Variants of a minibinder against the PqqA binding protein

The binder covered a long surface of the PqqA binding protein from Alphaproteobacteria. At its centre lay a hairpin with an exposed strand edge and a nonpolar face bordered by charged side chains, and beside it lay a patch formed by helices. The 79-residue minibinder paired its third strand with that edge, laid its opening loop and first helix across the face, and rested its second helix on the helical patch. All structures and binding outcomes described here were computed, not measured.

Target sequence: MSRPDAFRPARSGPPDLDESSVPSFPRGVRLRHDEARNQWVVLAPERAFVPDEIALEILRLVDGEATLAGIIDTLAARYAAPREEIAADVLGMVDDLAGKGALRG

Starting binder, the first parent sequence: QIKPYTPEEAERLIREQREYLEELGEDYPVPDKVAPYSFTPDEDGDDPEVEYFDENGKKKIYIINYLRSSKSLREIINR

Structure prediction before any mutation:
Amino acid sequence: MSRPDAFRPARSGPPDLDESSVPSFPRGVRLRHDEARNQWVVLAPERAFVPDEIALEILRLVDGEATLAGIIDTLAARYAAPREEIAADVLGMVDDLAGKGALRG
Amino acid sequence: QIKPYTPEEAERLIREQREYLEELGEDYPVPDKVAPYSFTPDEDGDDPEVEYFDENGKKKIYIINYLRSSKSLREIINR
């Protein structure tokens, strides 16, 4: 591995996520628009996640129906970006959030 | 470019999430107040910790994580 991942799993308890996984927001966690601030946030019981523009676009595609492969394909096409770069960010972010209890797969 | 949350804004998020968890029937601690000056984001982008006190007067911490996409992807997409 040539660089440290920006996202690290907090524990090894959940199953490893791969592109066939279907991510969803667990009970008690939601993506929501903070109207006062005009800012989308993920609210979890003991923490909030404030995404940048690209992270938000990943989160907007999490609906409990789409696979990570489908999310990656959608974003790679949308940004005309190399699929491998999109995949690295998507998988890293989902793994980090899963370790922090903000996503499940 | 993410604008840091102020303590007052963080308190609002904490209260809103408490109300949501209560609606779901979750048994989570209810914050009374957020300590107004224990919450300062580092200029280097460290995630702020917001101190609050639960119904038993116990100090608790709420974390605000800023999720940034990778530098390489931002450079590819940024136009």

Round 1. N65V left predicted binding about the same and was not kept. In the binder's third strand, valine gave up a hydrogen bond to target R47 but preserved backbone pairing with target A48 and V50, suggesting that the side-chain bond was dispensable.

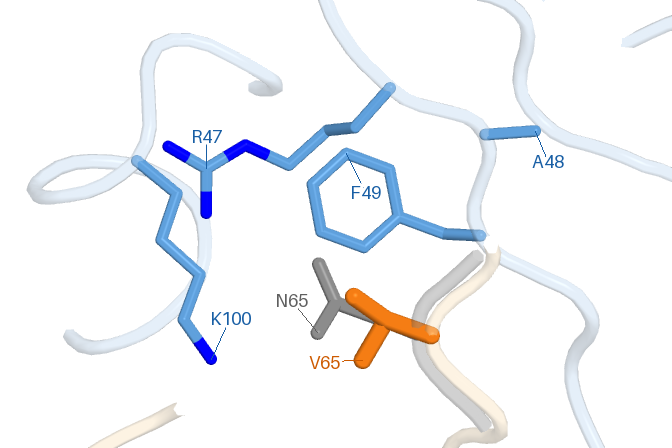
N65V beside target R47, A48, F49 and K100, with the old side chain gray, the new one orange and target residues blue. Throughout, dashed lines are the polar contacts of just the one model drawn; the text follows the consensus of the predictions, so the two can differ.

Round 2. I64W was predicted to weaken binding and was dropped. This third-strand isoleucine had only grazed target A48 and V50, whereas tryptophan rested against A48. Hydrogen bonds to target R37, E85 and D89 disappeared elsewhere, perhaps because the bulky ring shifted the binder.

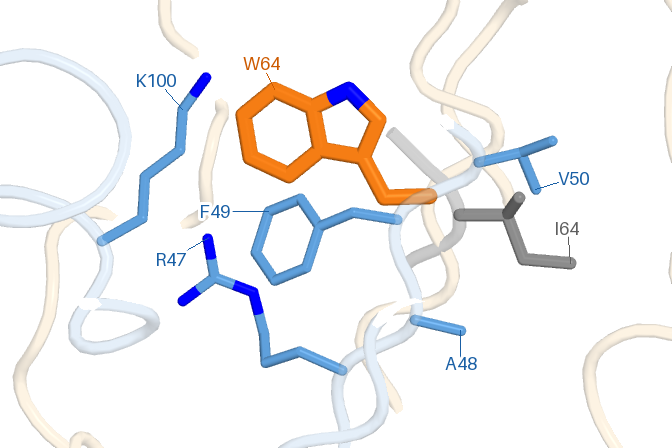
I64W with target R47, A48, F49, V50 and K100.

Round 3. Y5D brought a predicted loss, so tyrosine stayed. From the opening loop, it had hydrogen-bonded to target D34 and lain against R37, Q39, V41 and V50. Aspartate offered only a salt bridge to target R37, apparently too little to replace the ring's broad coverage.

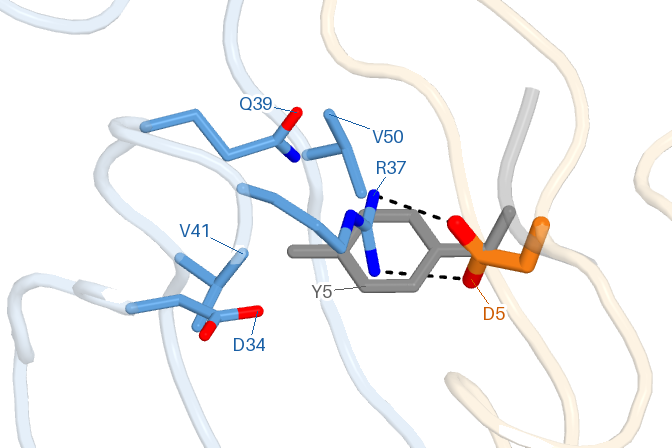
Y5D among target D34, R37, Q39, V41 and V50.

Round 4. R74K made little predicted difference and was not adopted. Arginine in the second helix had scarcely reached target D52 and I54. Lysine formed a salt bridge with the former and leaned on the latter, while binder E26 lost its bridge to target R27.

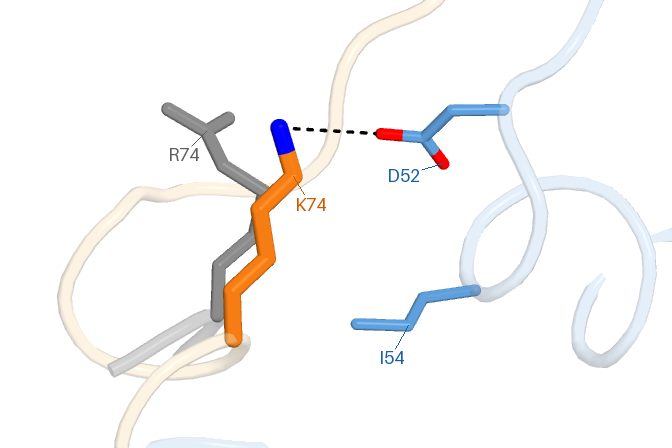
R74K near target D52 and I54.

Round 5. E43K+E75R was level with the parent sequence by the score, and neither edit was kept. Neither loop position 43 nor second-helix position 75 of the binder held a lasting target contact before or after, which may explain why reversing their charges was tolerated.

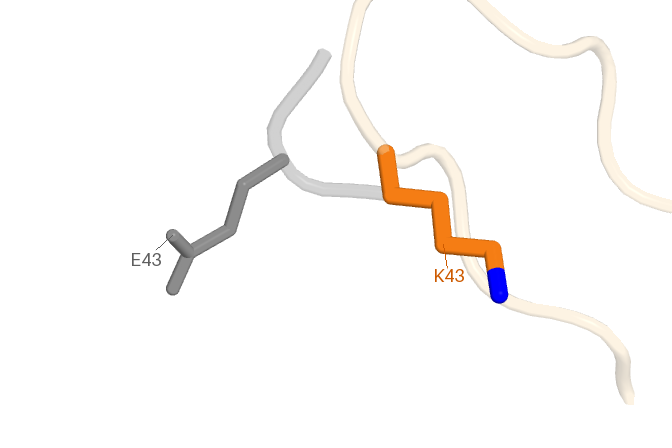
E43K, with the old binder overlaid on the new pose and no target residue close enough to draw.

Round 6. Y20I was predicted to strengthen binding and entered the parent sequence. Tyrosine in the first helix had touched target G28 and R30; isoleucine retained both and also reached target L43, A44 and P45. The compact, branched side chain probably fitted this nonpolar patch better. Binder E19 also gained a salt bridge to target R32.

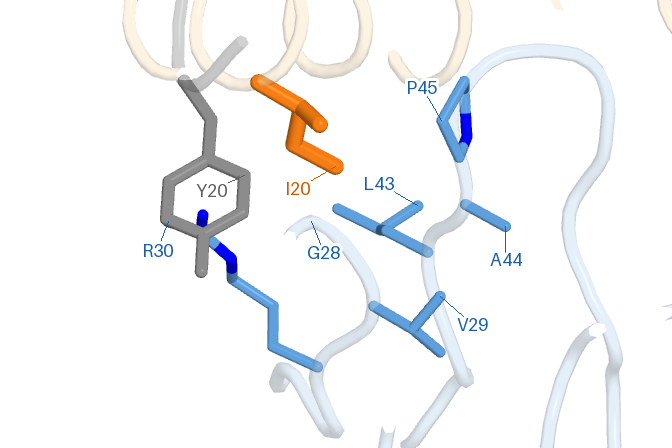
Y20I with target G28, V29, R30, L43, A44 and P45.

Round 7. E9K produced a large predicted loss and was rejected. The first-helix glutamate had formed a salt bridge with target R37, and lysine put a positive charge beside that same arginine. Repulsion in place of attraction was the likely cause, and bridges to target D34 and R32 vanished too.

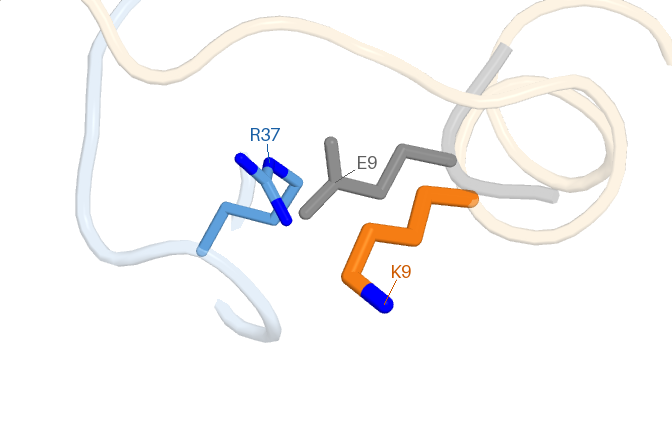
E9K beside target R37.

Round 8. Y5P+A35T was far inferior by the score and was discarded. Proline barely reached target R37 and lost the tyrosine's contacts with target D34 and V50, while binder loop position 35 had no steady contact in either form. The result agreed with round 3, although the two edits were not separated.

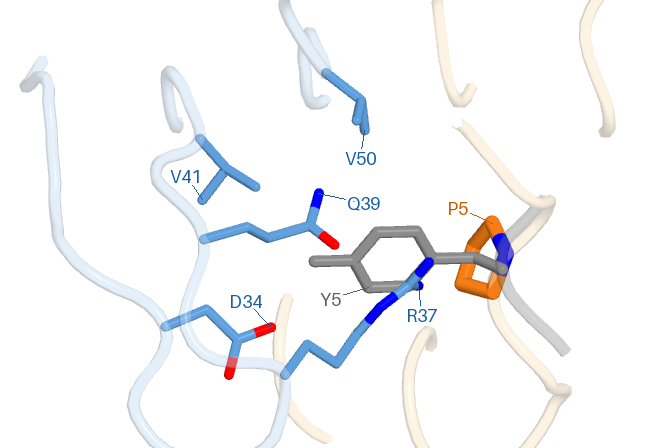
Y5P among target D34, R37, Q39, V41 and V50.

Round 9. For I2V+R12P, the predicted effect was strongly negative, and the parent sequence stood. Valine in the opening loop lost the isoleucine's hold on target V50, P51 and D52. Proline removed a salt bridge to target D34 and may have distorted the first helix, since it lacks a backbone amide hydrogen. Either edit could have been responsible.

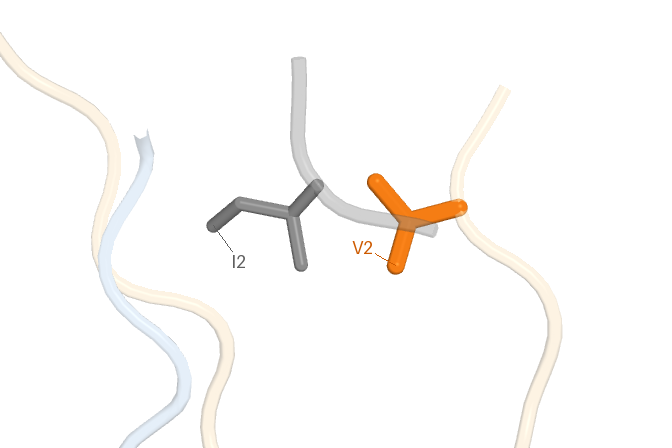
I2V, with the old binder overlaid on the new pose and no target residue within drawing range.

Round 10. P48A+Y62F gave a predicted gain, and both edits were carried forward. Binder position 48, in the second strand, made no steady target contact, and phenylalanine in the third strand covered target E46, R47 and A48 as tyrosine had. Elsewhere, binder Q17 gained a hydrogen bond and binder R18 a salt bridge to target E46. The edited residues' own contacts did not explain the gain, and neither could be credited alone.

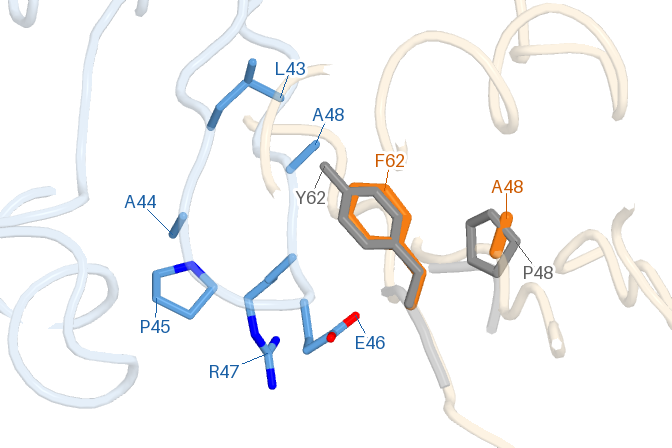
P48A+Y62F with target L43 through A48.

Round 11. D44L+I76P was inferior by the score and was set aside. Leucine lost a loop contact with target M1, and proline in the second helix met target Y79 instead of A81 and P82. Binder Q17 also let go of target E46. Proline may have disturbed the helix, but its share was not isolated.

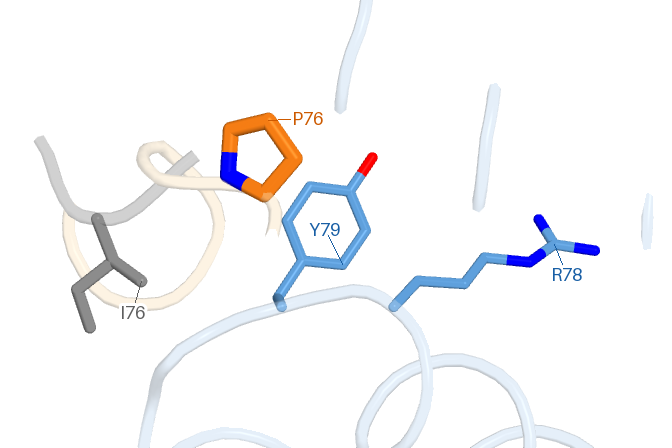
I76P near target R78 and Y79, with the old binder overlaid on the new pose.

Round 12. Y52S+F62R was predicted to weaken binding greatly and was not kept. Binder Y52, in the second strand, had hydrogen-bonded to target E46, and binder F62 had covered target E46, R47 and A48. The variant could not be placed reliably, so its contacts were unknown. Removing both rings may have undermined the interface or the binder's own sheet.

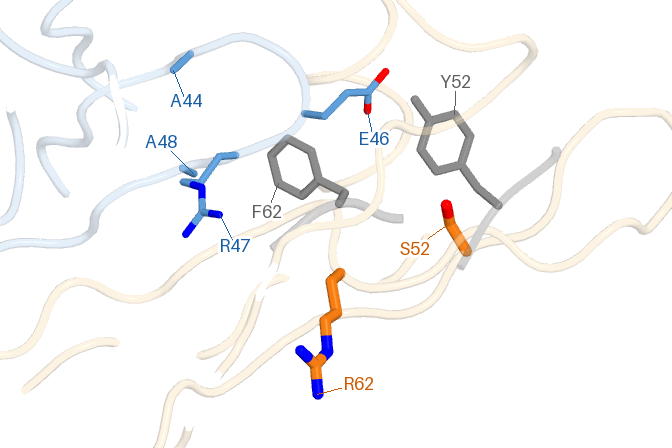
Y52S+F62R overlaid on the parent's pose, with target A44, E46, R47 and A48.

Round 13. D42I+D44F had an essentially neutral predicted effect and was passed over. In this binder loop, isoleucine only brushed target R3, and phenylalanine lost the aspartate's contact with target M1. The added nonpolar surface apparently found little to rest on.

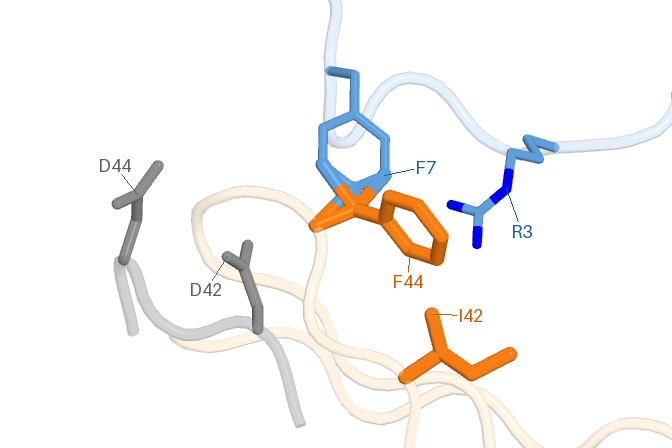
D42I+D44F near target R3 and F7, with the old binder overlaid on the new pose.

Round 14. E16R scarcely altered predicted binding, so glutamate remained. In the first helix it had sat near the like-charged target D34. Arginine hydrogen-bonded to the backbone of target H33 but approached target R32, plausibly trading one repulsion for another.

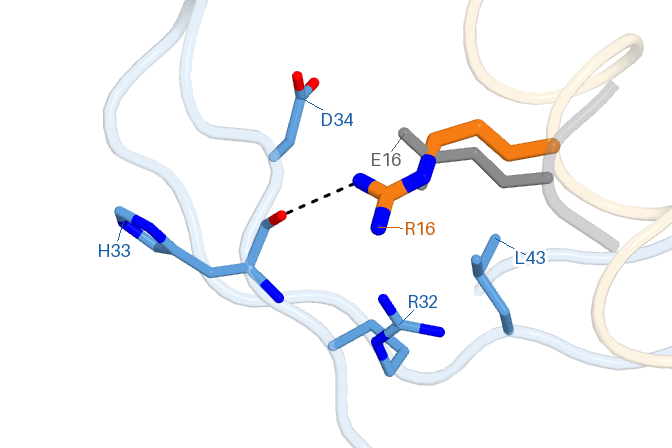
E16R with target R32, H33, D34 and L43.

Round 15. L13V had a negative predicted effect and was dropped. Leucine in the first helix had sat against target L43, which the shorter valine hardly reached, and binder Y5 lost its contacts with target D34 and Q39. A poorer fit to the hairpin face was a likely reason.

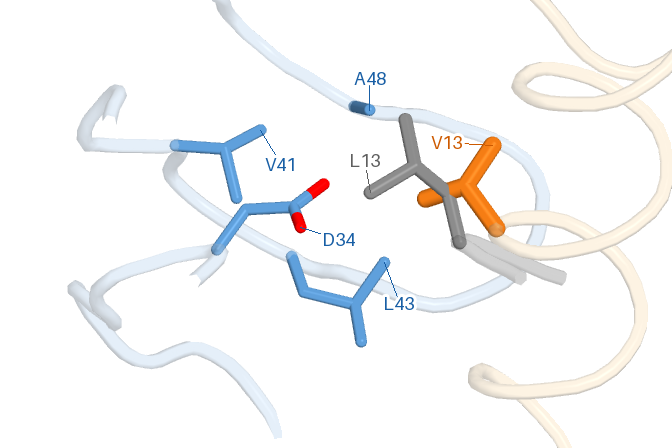
L13V facing target D34, V41, L43 and A48.

Round 16. I63H roughly matched the parent sequence by the score and was not adopted. Histidine preserved the third strand's backbone bonds to target E46 and A48 and still lay against target R47. This position seemed to contribute mainly through its backbone.

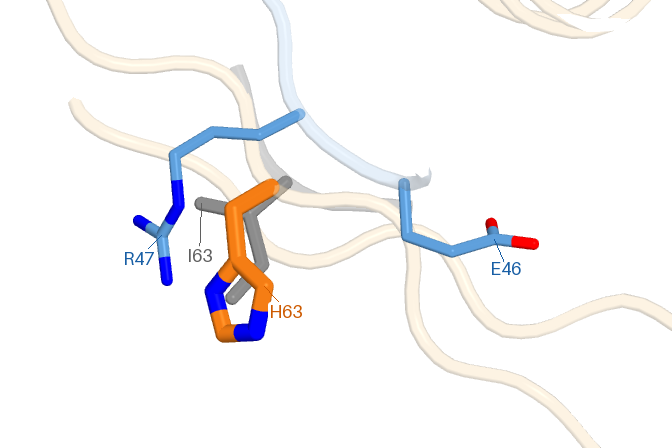
I63H beside target E46 and R47.

Round 17. L13F+R74K led to a predicted loss and was rejected. Phenylalanine reached beyond target L43 to D34, V41 and A48, but binder Y5 again lost target D34 and Q39. Lysine bridged to target D52, as in round 4. Its neutral result there, on an earlier parent sequence, made crowding by the ring the likelier explanation.

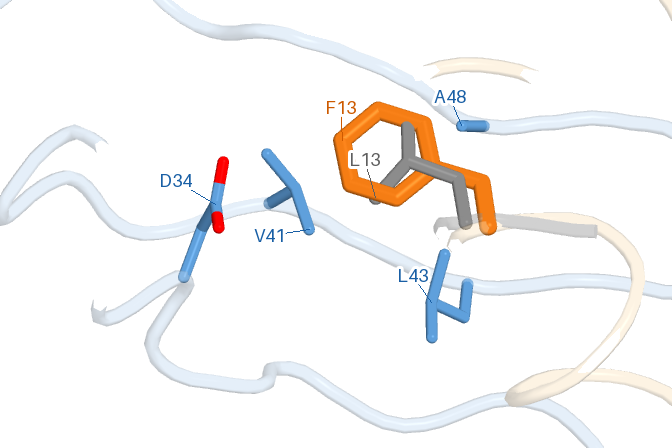
L13F facing target D34, V41, L43 and A48.

Round 18. N65D left predicted binding essentially unchanged and was not kept. Aspartate maintained the strand pairing and replaced the hydrogen bond to target R47 with salt bridges to target R47 and K100. The cost of drawing charges out of water may have offset their attraction; as with valine, the backbone appeared to matter most.

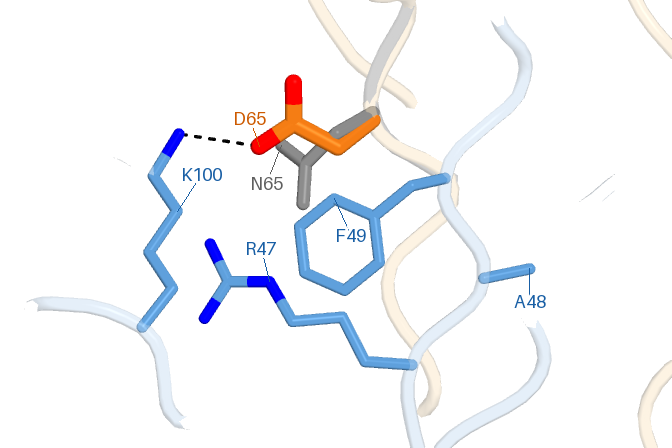
N65D with target R47, A48, F49 and K100.

The best design overall arose in round 10, carried Y20I+P48A+Y62F, and was far superior to the start by the score, with a confidently modelled interface.

Final sequence: QIKPYTPEEAERLIREQREILEELGEDYPVPDKVAPYSFTPDEDGDDAEVEYFDENGKKKIFIINYLRSSKSLREIINR

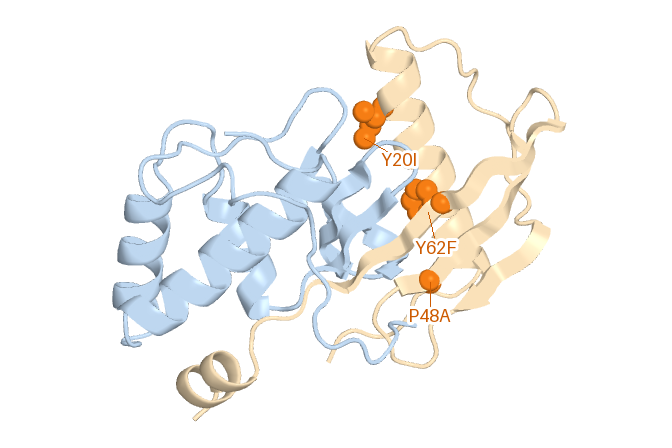
The final complex, with the target pale blue, the binder pale orange and the side chains changed by Y20I+P48A+Y62F as orange spheres.

The predictions favored a binder that paired with the target's strand edge through the backbone of binder positions 63, 65 and 67, with some side-chain freedom at the first two. Across the hairpin face, they favored tyrosine at binder position 5, an acid at 9 opposite target R37, leucine at 13 and isoleucine at 20. The best design also held aromatic rings at binder positions 52 and 62 beside target E46, arginine at 12 opposite target D34, alanine at 48 and isoleucines at 2 and 76, although these were tested only in paired edits.

The predictions argued against a positive charge facing target R37, tryptophan at binder position 64, a smaller or probably a larger residue at 13, and variants that stripped interface rings or put proline into the contacting helices. Extra salt bridges from binder positions 65 and 74, and nonpolar residues at 42 and 44, brought no predicted gain.